# Side-chain swaps in an antibody against an archaeal RelE/StbE toxin

A histidine sits among lysines and an arginine in a loop of the target, an archaeal type II toxin-antitoxin mRNA interferase of the RelE/StbE family. The binder is an antibody Fv aimed at this loop and the strands nearby. All structures and binding changes here are a computational model's predictions, not experimental observations.

Target sequence: MKYKIKTTKPFEKDFKNSNKNIREIAINKIEKLRNNPHSFKRLHGSLKGKYSLRVGEYRIVYAIDDDKKEVILYCLSHRKKVYERV

Starting antibody: VH: EVKLVESGGGLVQPGGSLRLSCATSGFTFKNYHMAWVRQPPGKALEWLAFISDSYPVVTTDYSASVKGRFTISRDNSQSILYLQMNTLRAEDSATYYCARIDKKTGAYAYWGQGTLVTVSA VL: QVLMTQTPLSLPVSLGDQASISCRSSQSLLDDDDINVLEWYLQKPGQSPKLLIYKASNRLSGVPDRFSGSGSGTDFTLKISRVEAEDLGVYYCFQSYTEESTFGGGTKLEIK

Modelled complex:
């Protein structure tokens, strides 16, 4: 089962503002979402229904649309600031 | 002022169906997660279902006790939350509450007054 | 499913007493960012539940400071330092860490 990756403007801004090392890790890890997006950490509280993909000390917050087979990248945020983005 | 008002409760026969509504006002409904919680007379609160805000996509979760029989949904144009209840059983008799999840706390800070559903032969 | 066990089921007190309510979960509610996804609610007779404590220990704005939450992982406690008449009712712990959220069975705080 393959999913299409979609970005959002907040994610694109975060990605552009991250350092090269984080961007390289993020690209490699995002490719894993195409095959098994449900396998990563589920979020709770204000981010319930979304998932978290670890990228060093950063997290990619994403949502899954199973009907369209899409993964929507919400943001790329430091792990301590993920819930502050709400 | 945030306001949640449930309606649609009543008496129904076992095996029947009922649709509950939660009319909301005082906030931008589409931007908030919502939930349904019930309470049988004299018993504990029971969480039933969750529906996410609309961004970027709507997701839902259900308790095992209602999965497959109940459907949570939302109408963002009318700012109404719904609970479609099918194949009702006596143990579904309860007061049904809608609740809004607060963005700051991630908790259920706003509740309606509840609507009573009685399932009786 | 995460089981939430509250003790005691009934807690008779005199006004002015300290009250302590325990909540235990069948799995840890502590996430990777050291947040305990545990709340406390009070339901007074004939009323809807009201949020008191979120993230195990944070009081909601407007909740009196005689209420305090503590604990981590699987063991949590709500304390009321001096019980007042307005505090009577049923207290529930609630976890929303997992997809299927669960309430505890409730603890009725009542006058001796």
């Amino acid at each position: 089962m393959k999913y299409k990756i979609k970005t959002t403007k907040p994610f694109e801004k975060d990605f552009k503002n991250s350092n090269k090392n984080i961007r390289e890790i993020a690209i490699n890890k995002i490719e894993k979402l195409r095959n098994n997006p449900h396998s990563f950490k589920r979020l709770h509280g204000s981010l319930k229904g979304k998932y978290s993909l670890r990228v060093g000390e950063y997290r990619i917050v994403y949502a899954i649309d199973d009907d369209k087979k899409e993964v929507i990248l919400y943001c790329l945020s430091h792990r301590k600031k993920v819930y502050e983005r709400v | 002022e945030v306001k949640l008002v449930e309606s649609g409760g009543g008496l129904v026969q076992p095996g029947g169906s009922l649709r509950l509504s939660c009319a909301t006002s005082g906030f931008t409904f589409k931007n908030y997660h919502m939930a349904w919680v019930r309470q049988p007379p004299g018993k504990a609160l029971e969480w039933l279902a969750f529906i996410s805000d609309s961004y970027p996509v709507v997701t839902t979760d259900y308790s095992a006790s209602v999965k497959g029989r109940f459907t949570i949904s939302r109408d963002n144009s009318q700012s109404i939350l719904y609970l479609q209840m099918n194949t009702l059983r006596a143990e579904d008799s309860a007061t049904y509450y809608c609740a809004r999840i607060d963005k700051k706390t991630g908790a259920y800070a706003y509740w309606g007054q509840g609507t009573l559903v009685t399932v009786s032969a | 499913q995460v089981l939430m066990t509250q003790t005691p089921l009934s807690l008779p007190v005199s006004l002015g007493d300290q009250a302590s309510i325990s909540c235990r979960s069948s799995q840890s509610l502590l996430d990777d960012d050291d947040i305990n996804v545990l709340e406390w609610y009070l339901q007074k007779p004939g009323q809807s539940p009201k949020l008191l404590i979120y993230k195990a220990s944070n009081r909601l704005s407007g909740v009196p400071d005689r209420f305090s939450g503590s604990g981590s992982g699987t063991d949590f406690t709500l304390k009321i330092s001096r019980v007042e008449a307005e505090d009577l009712g049923v207290y529930y712990c609630f976890q929303s860490y997992t997809e299927e959220s669960t309430f505890g069975g409730g603890t009725k705080l009542e006058i001796k």

Numbering runs sequentially along each chain. Antibody residues are marked heavy-chain or light-chain, and each variant is built on and compared with the reference, the best design so far.

## Heavy-chain F29L

Heavy-chain F29, in CDR-H1, has no lasting contact with the target. Is the F29L variant predicted to bind less well than the reference?

No, about as well. Leucine also stays out of the interface, which probably explains the indifference. The reference stands.

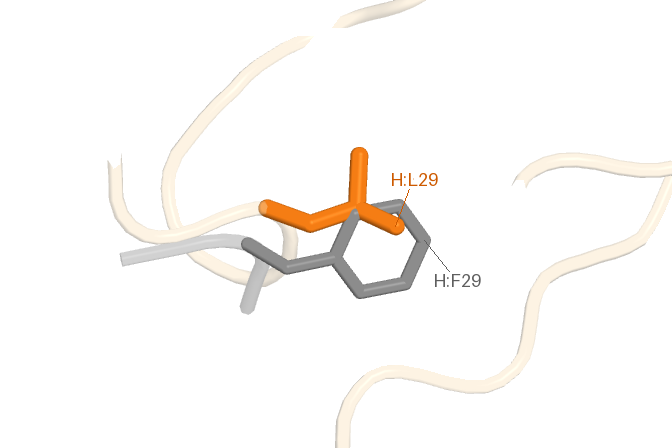
Heavy-chain F29L has no target residue near enough to draw; in the close-ups, old side chains are gray, new ones orange and target residues blue. Dashes in these pictures mark polar contacts in a single prediction; a bond that most other predictions lack is treated as absent in the text.

## Light-chain V37Y

Light-chain V37, in CDR-L1, rests against target H44. How is predicted binding affected by V37Y?

It isn't, really. Tyrosine rests against the same histidine. Light-chain Y97 gains a backbone hydrogen bond to target H44 while light-chain D31 loses its hydrogen bond there, so the changes may cancel. Valine stays.

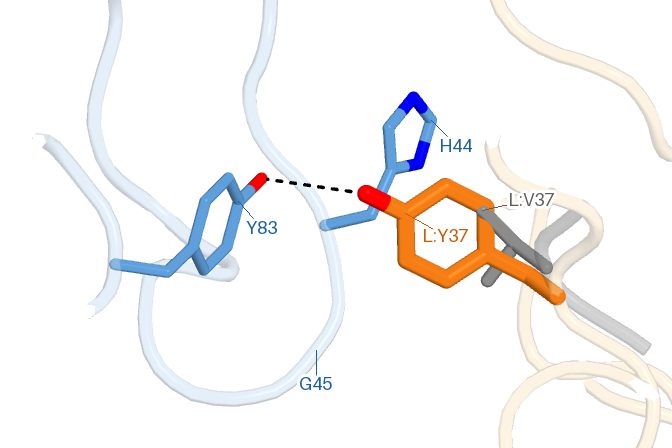
Light-chain V37Y with target H44, G45 and Y83.

## Light-chain S101E

Light-chain S101, in CDR-L3, hydrogen-bonds to target K48. Does the S101E variant gain or lose predicted affinity?

It gains a great deal. Glutamate forms a salt bridge with target K48, and heavy-chain D61, in the framework, now pairs with that lysine too. Longer than serine and negatively charged, glutamate probably suits the lysine's positive tip better. This variant becomes the reference.

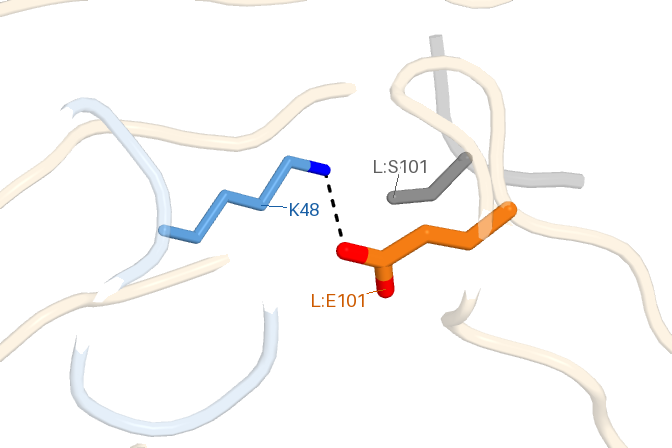
Light-chain S101E with target K48.

## Light-chain D31V

Light-chain D31, in CDR-L1, lies against target H44 and hydrogen-bonds to it. Is D31V favourable or unfavourable for predicted binding?

Strongly unfavourable. The model finds no convincing arrangement for the complex, so new contacts cannot be read. Valine has neither charge nor a hydrogen-bonding side chain, and may be a poor match for this polar, basic patch. Aspartate stays.

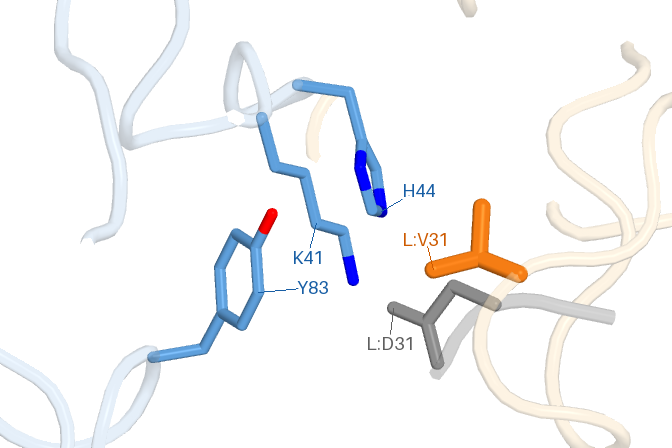
Light-chain D31V with target K41, H44 and Y83.

## Heavy-chain P56D

Heavy-chain P56, in CDR-H2, sits against target A63, I72 and Y74. Does the P56D variant represent an improvement in predicted binding?

Yes, an improvement. Aspartate keeps contact with target Y74 and adds a hydrogen bond, which proline's side chain cannot make. That bond may outweigh the losses at target K50: a salt bridge from heavy-chain D53 and a backbone hydrogen bond from heavy-chain Y55. The reference now carries both light-chain S101E and heavy-chain P56D.

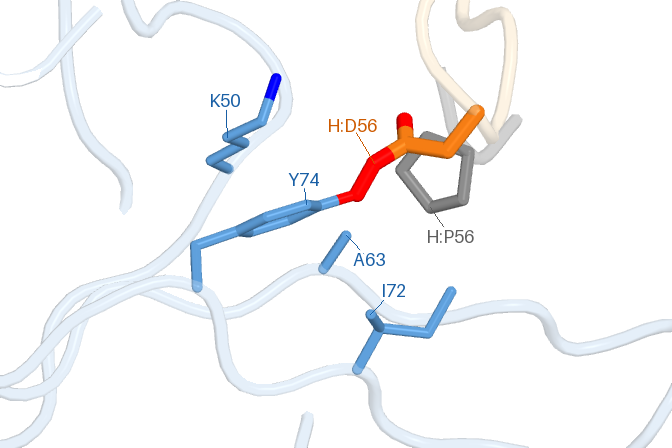
Heavy-chain P56D with target K50, A63, I72 and Y74.

## Light-chain D32L + D33M

In CDR-L1, light-chain D32 lies against target K41, and light-chain D33 forms salt bridges with target R59 and R79. Is the D32L + D33M variant predicted to bind less well?

Yes, far less well, and the model cannot place the antibody reliably. Hydrophobic side chains replace acids facing lysine and arginines, which probably spoils the charge match. The damage cannot be divided between the swaps, and neither is kept.

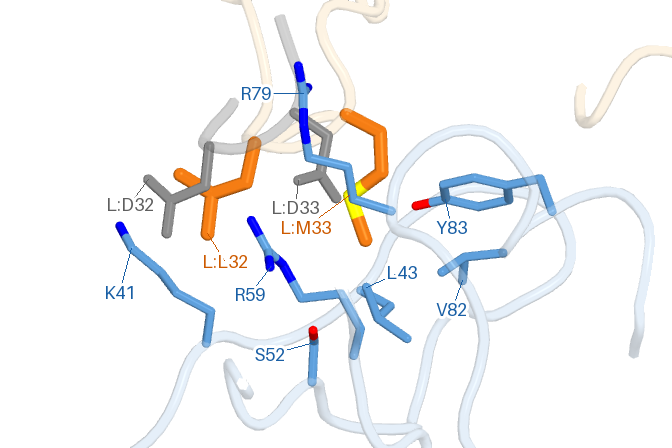
Light-chain D32L + D33M with nearby target residues, including K41, R59 and R79.

## Light-chain D32A

This variant changes light-chain D32, the neighbour of target K41, on its own. How is predicted binding affected by D32A?

Very negatively. Alanine hardly reaches target K41. The aspartate forms a salt bridge with that lysine in the starting design, and even without one its charge may matter among so many basic residues. The reference is unchanged.

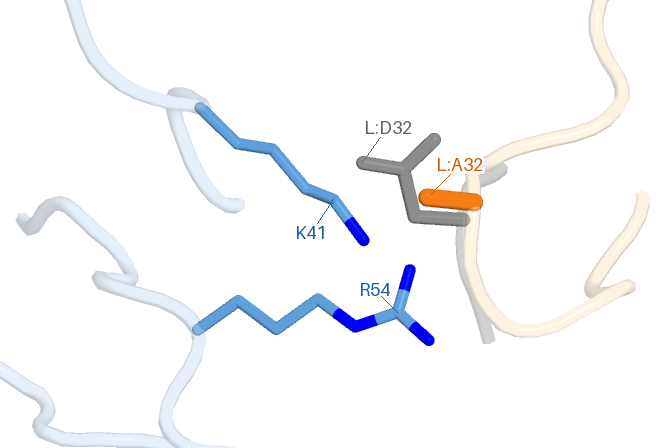
Light-chain D32A with target K41 and R54.

## Heavy-chain F50M

Heavy-chain F50, in CDR-H2, lies against target K48. Does the F50M variant gain or lose predicted affinity?

It loses a great deal. Methionine still meets target K48, but heavy-chain H33 loses its contact and backbone hydrogen bond with target S46, and light-chain D32 leaves target K41.

New contacts do not compensate: heavy-chain I101 touches target S46, heavy-chain D53 pairs with target K50, and light-chain D31 pairs with target K41. The rigid ring may hold the target loop in a way that flexible methionine cannot. Phenylalanine stays.

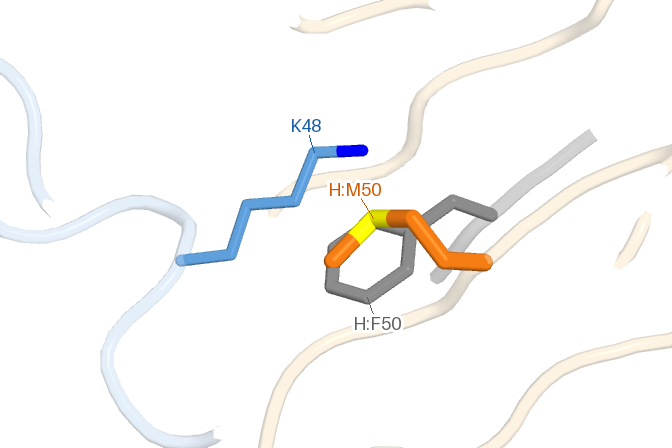
Heavy-chain F50M with target K48.

## Heavy-chain G106R

Heavy-chain G106, in CDR-H3, just grazes target G45 and S46. Is G106R favourable or unfavourable for predicted binding?

Strongly unfavourable, with no dependable model of the complex. Arginine may crowd the target loop, bring unwelcome positive charge to a basic site, or disturb a backbone shape that needs glycine. The swap is dropped.

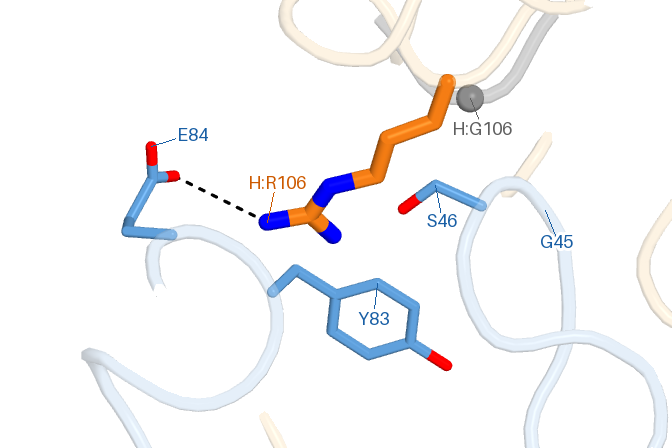
Heavy-chain G106R with target G45, S46, Y83 and E84.

## Heavy-chain I101Y

Heavy-chain I101, also in CDR-H3, makes only glancing contact with target S46. Does the I101Y variant represent an improvement in predicted binding?

No, a large regression. Tyrosine lies against target G45 and hydrogen-bonds to the backbone of target S46, but heavy-chain H33 no longer rests against that serine. Heavy-chain D61 switches its salt bridge from target K48 to R42, and light-chain D33 loses its bridge to target R59. The ring may win its local contacts by shifting the wider interface. Isoleucine stays.

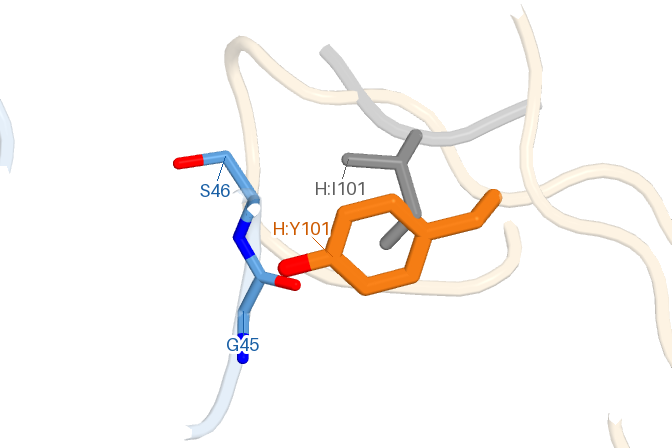
Heavy-chain I101Y with target G45 and S46.

## Heavy-chain V57F

Heavy-chain V57, in CDR-H2, rests against target D65, in a strand. Is the V57F variant predicted to bind less well?

Yes, less well. Phenylalanine spreads across target A63, I64 and D65, and no contact is lost elsewhere. The contacts do not explain the decline, though a large ring may fit awkwardly here. The reference stands.

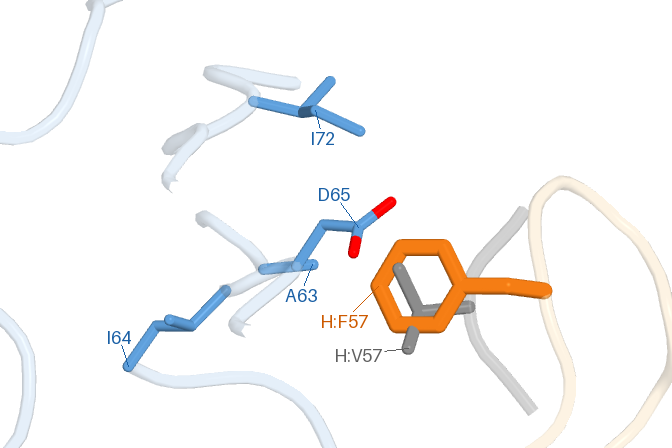
Heavy-chain V57F with target A63, I64, D65 and I72.

## Light-chain D31Y

In the current reference, light-chain D31 only brushes target H44. How is predicted binding affected by D31Y?

Very negatively. Tyrosine reaches target K41, L43, H44 and Y83, but its neighbours rearrange. Light-chain D33 loses its salt bridges to target R59 and R79. Light-chain D32 leaves target K41 for a bridge to target R59 and a backbone hydrogen bond to target R79.

Both valine and tyrosine fare badly at this position, suggesting that a small acid helps CDR-L1 sit against the basic patch. Aspartate is retained.

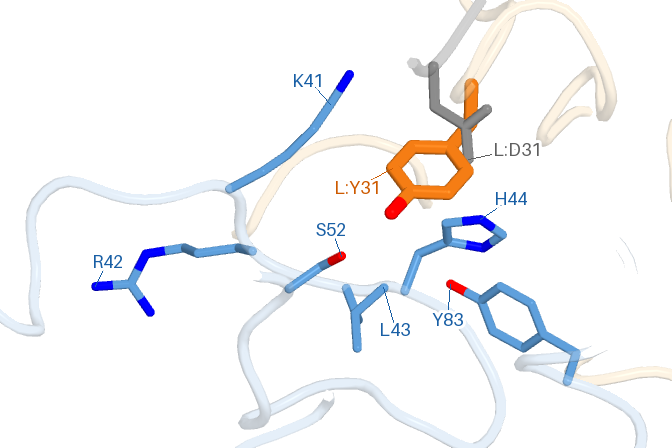
Light-chain D31Y with nearby target residues, including K41, L43, H44 and Y83.

## Heavy-chain I101F

Here heavy-chain I101, at the fringe of target S46, receives a ring without a hydroxyl. Does the I101F variant gain or lose predicted affinity?

It loses affinity, though less than the tyrosine variant. Phenylalanine lies against target G45 and S46, and heavy-chain H33 gains a hydrogen bond to the backbone of target G45. Heavy-chain V57 and T59 also reach target A63 and G49, respectively.

However, light-chain D32 leaves target K41, and light-chain D33 loses its bridges to target R59 and R79. Either ring at this position seems to pull CDR-L1 from its partners, so isoleucine remains.

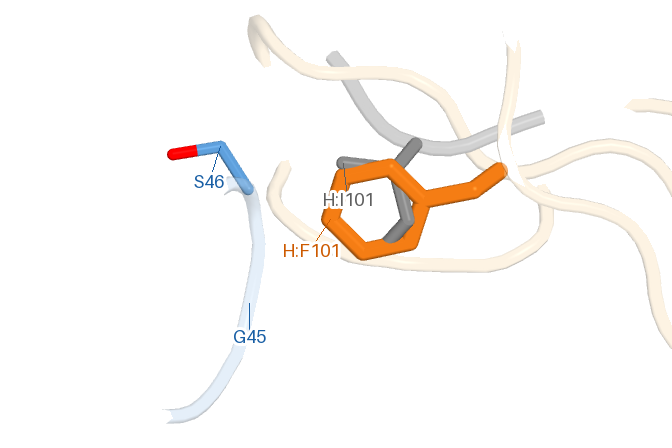
Heavy-chain I101F with target G45 and S46.

## Heavy-chain D56N + light-chain T98K

Heavy-chain D56 touches and hydrogen-bonds to target Y74, while light-chain T98, in CDR-L3, scarcely meets target K48. Is D56N + T98K favourable or unfavourable for predicted binding?

Strongly unfavourable. Asparagine stays against target Y74 without the hydrogen bond, and the new lysine only skims target K48. Heavy-chain D61 loses its bridge to target K48, and light-chain I35 leaves target Y83. Heavy-chain D53 pairs with target K50 and heavy-chain I101 touches target G45, but this is not enough.

Both swaps make the antibody more positive opposite a basic site, so either or both could be responsible. Neither is kept.

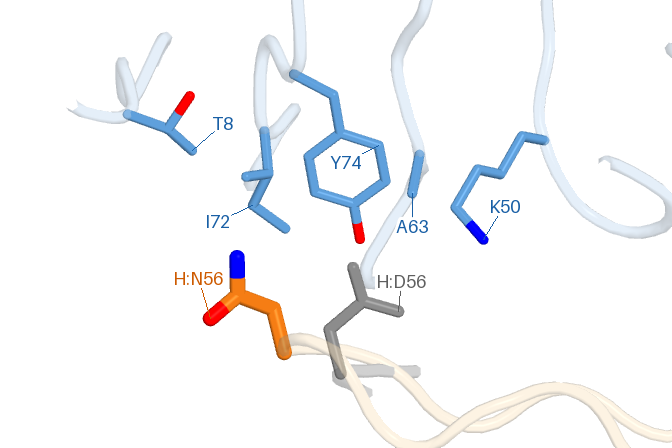
Heavy-chain D56N with target T8, K50, A63, I72 and Y74.

## Heavy-chain D53E + A107S

Heavy-chain D53, in CDR-H2, now has only marginal contact with target K50, and heavy-chain A107, in CDR-H3, has no lasting target contact. Does the D53E + A107S variant represent an improvement in predicted binding?

Yes, an improvement. Glutamate forms a salt bridge with target K50, while serine remains out of contact. The acid's extra reach is a plausible explanation, but neither swap is tested alone. Both join the reference.

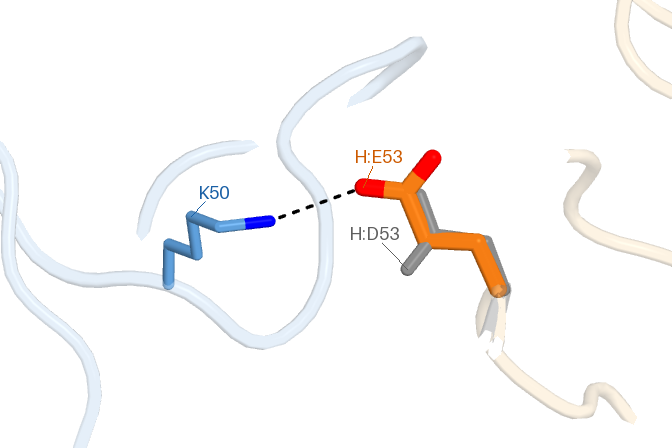
Heavy-chain D53E with target K50.

## Heavy-chain V57W + light-chain D32Q

Heavy-chain V57 rests against target D65, and light-chain D32 against target K41. Is the V57W + D32Q variant predicted to bind less well?

Yes, far less well. Tryptophan covers target A63, I64, D65 and I72, and glutamine still touches target K41. But heavy-chain D56 no longer lies against target I72 and Y74, and light-chain D33 loses its bridge to target R79. Crowding in CDR-H2 and lost charge in CDR-L1 would both fit the earlier variants, though their shares are unknown. Neither swap is kept.

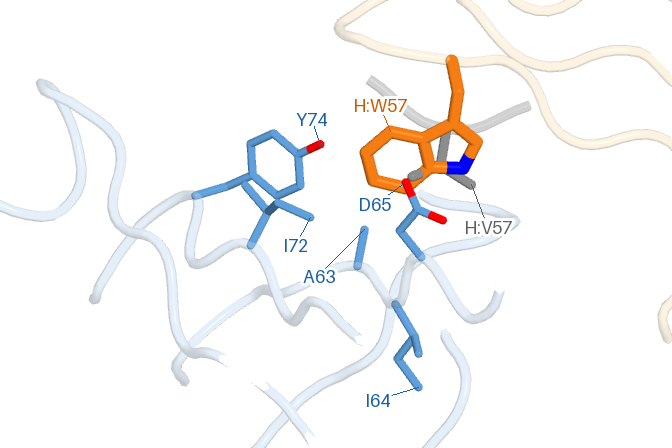
Heavy-chain V57W with target A63, I64, D65, I72 and Y74.

## The resulting design

The best design carries light-chain S101E and heavy-chain P56D + D53E + A107S. It is predicted to bind far better than the starting antibody, and its interface is modelled with confidence.

Final antibody: VH: EVKLVESGGGLVQPGGSLRLSCATSGFTFKNYHMAWVRQPPGKALEWLAFISESYDVVTTDYSASVKGRFTISRDNSQSILYLQMNTLRAEDSATYYCARIDKKTGSYAYWGQGTLVTVSA VL: QVLMTQTPLSLPVSLGDQASISCRSSQSLLDDDDINVLEWYLQKPGQSPKLLIYKASNRLSGVPDRFSGSGSGTDFTLKISRVEAEDLGVYYCFQSYTEEETFGGGTKLEIK

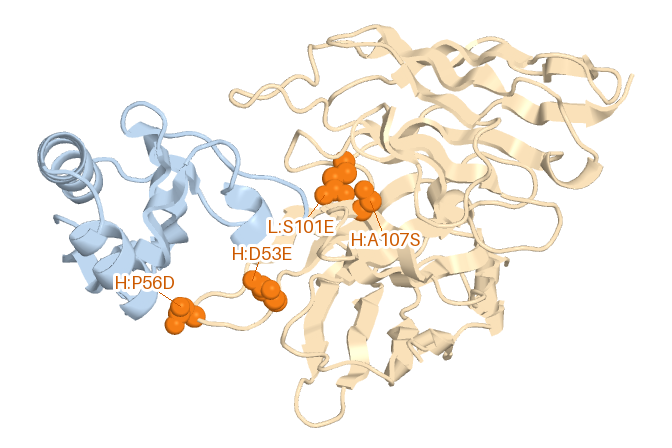
The whole final complex, with the target pale blue, the antibody pale orange and side chains that differ from the start as orange spheres.

## What this target wants from a binder

The predictions favour acids placed within reach of the target's basic side chains. Target K48 is met by light-chain E101, the swap with the largest predicted gain, along with heavy-chain D61 and the ring of heavy-chain F50. Light-chain E99 pairs with target R42, and heavy-chain E53 with target K50. Heavy-chain D56 supplies a hydrogen bond to target Y74, and heavy-chain H33 one to the backbone of target S46.

In CDR-L1, the predictions favour keeping the run of aspartates: light-chain D31 at target H44, D32 at target K41, D33 at target R59 and R79, and D34 at target R79. Light-chain position 37 accepts valine or tyrosine, and heavy-chain position 29 phenylalanine or leucine.

They disfavour neutralising the CDR-L1 acids, replacing heavy-chain F50 with methionine, putting arginine at heavy-chain position 106, and adding aromatic rings at heavy-chain positions 57 and 101 or light-chain position 31. Those rings touch more of the target yet lower predicted binding, often while existing salt bridges break. On this surface, the predictions favour matched charge over added bulk.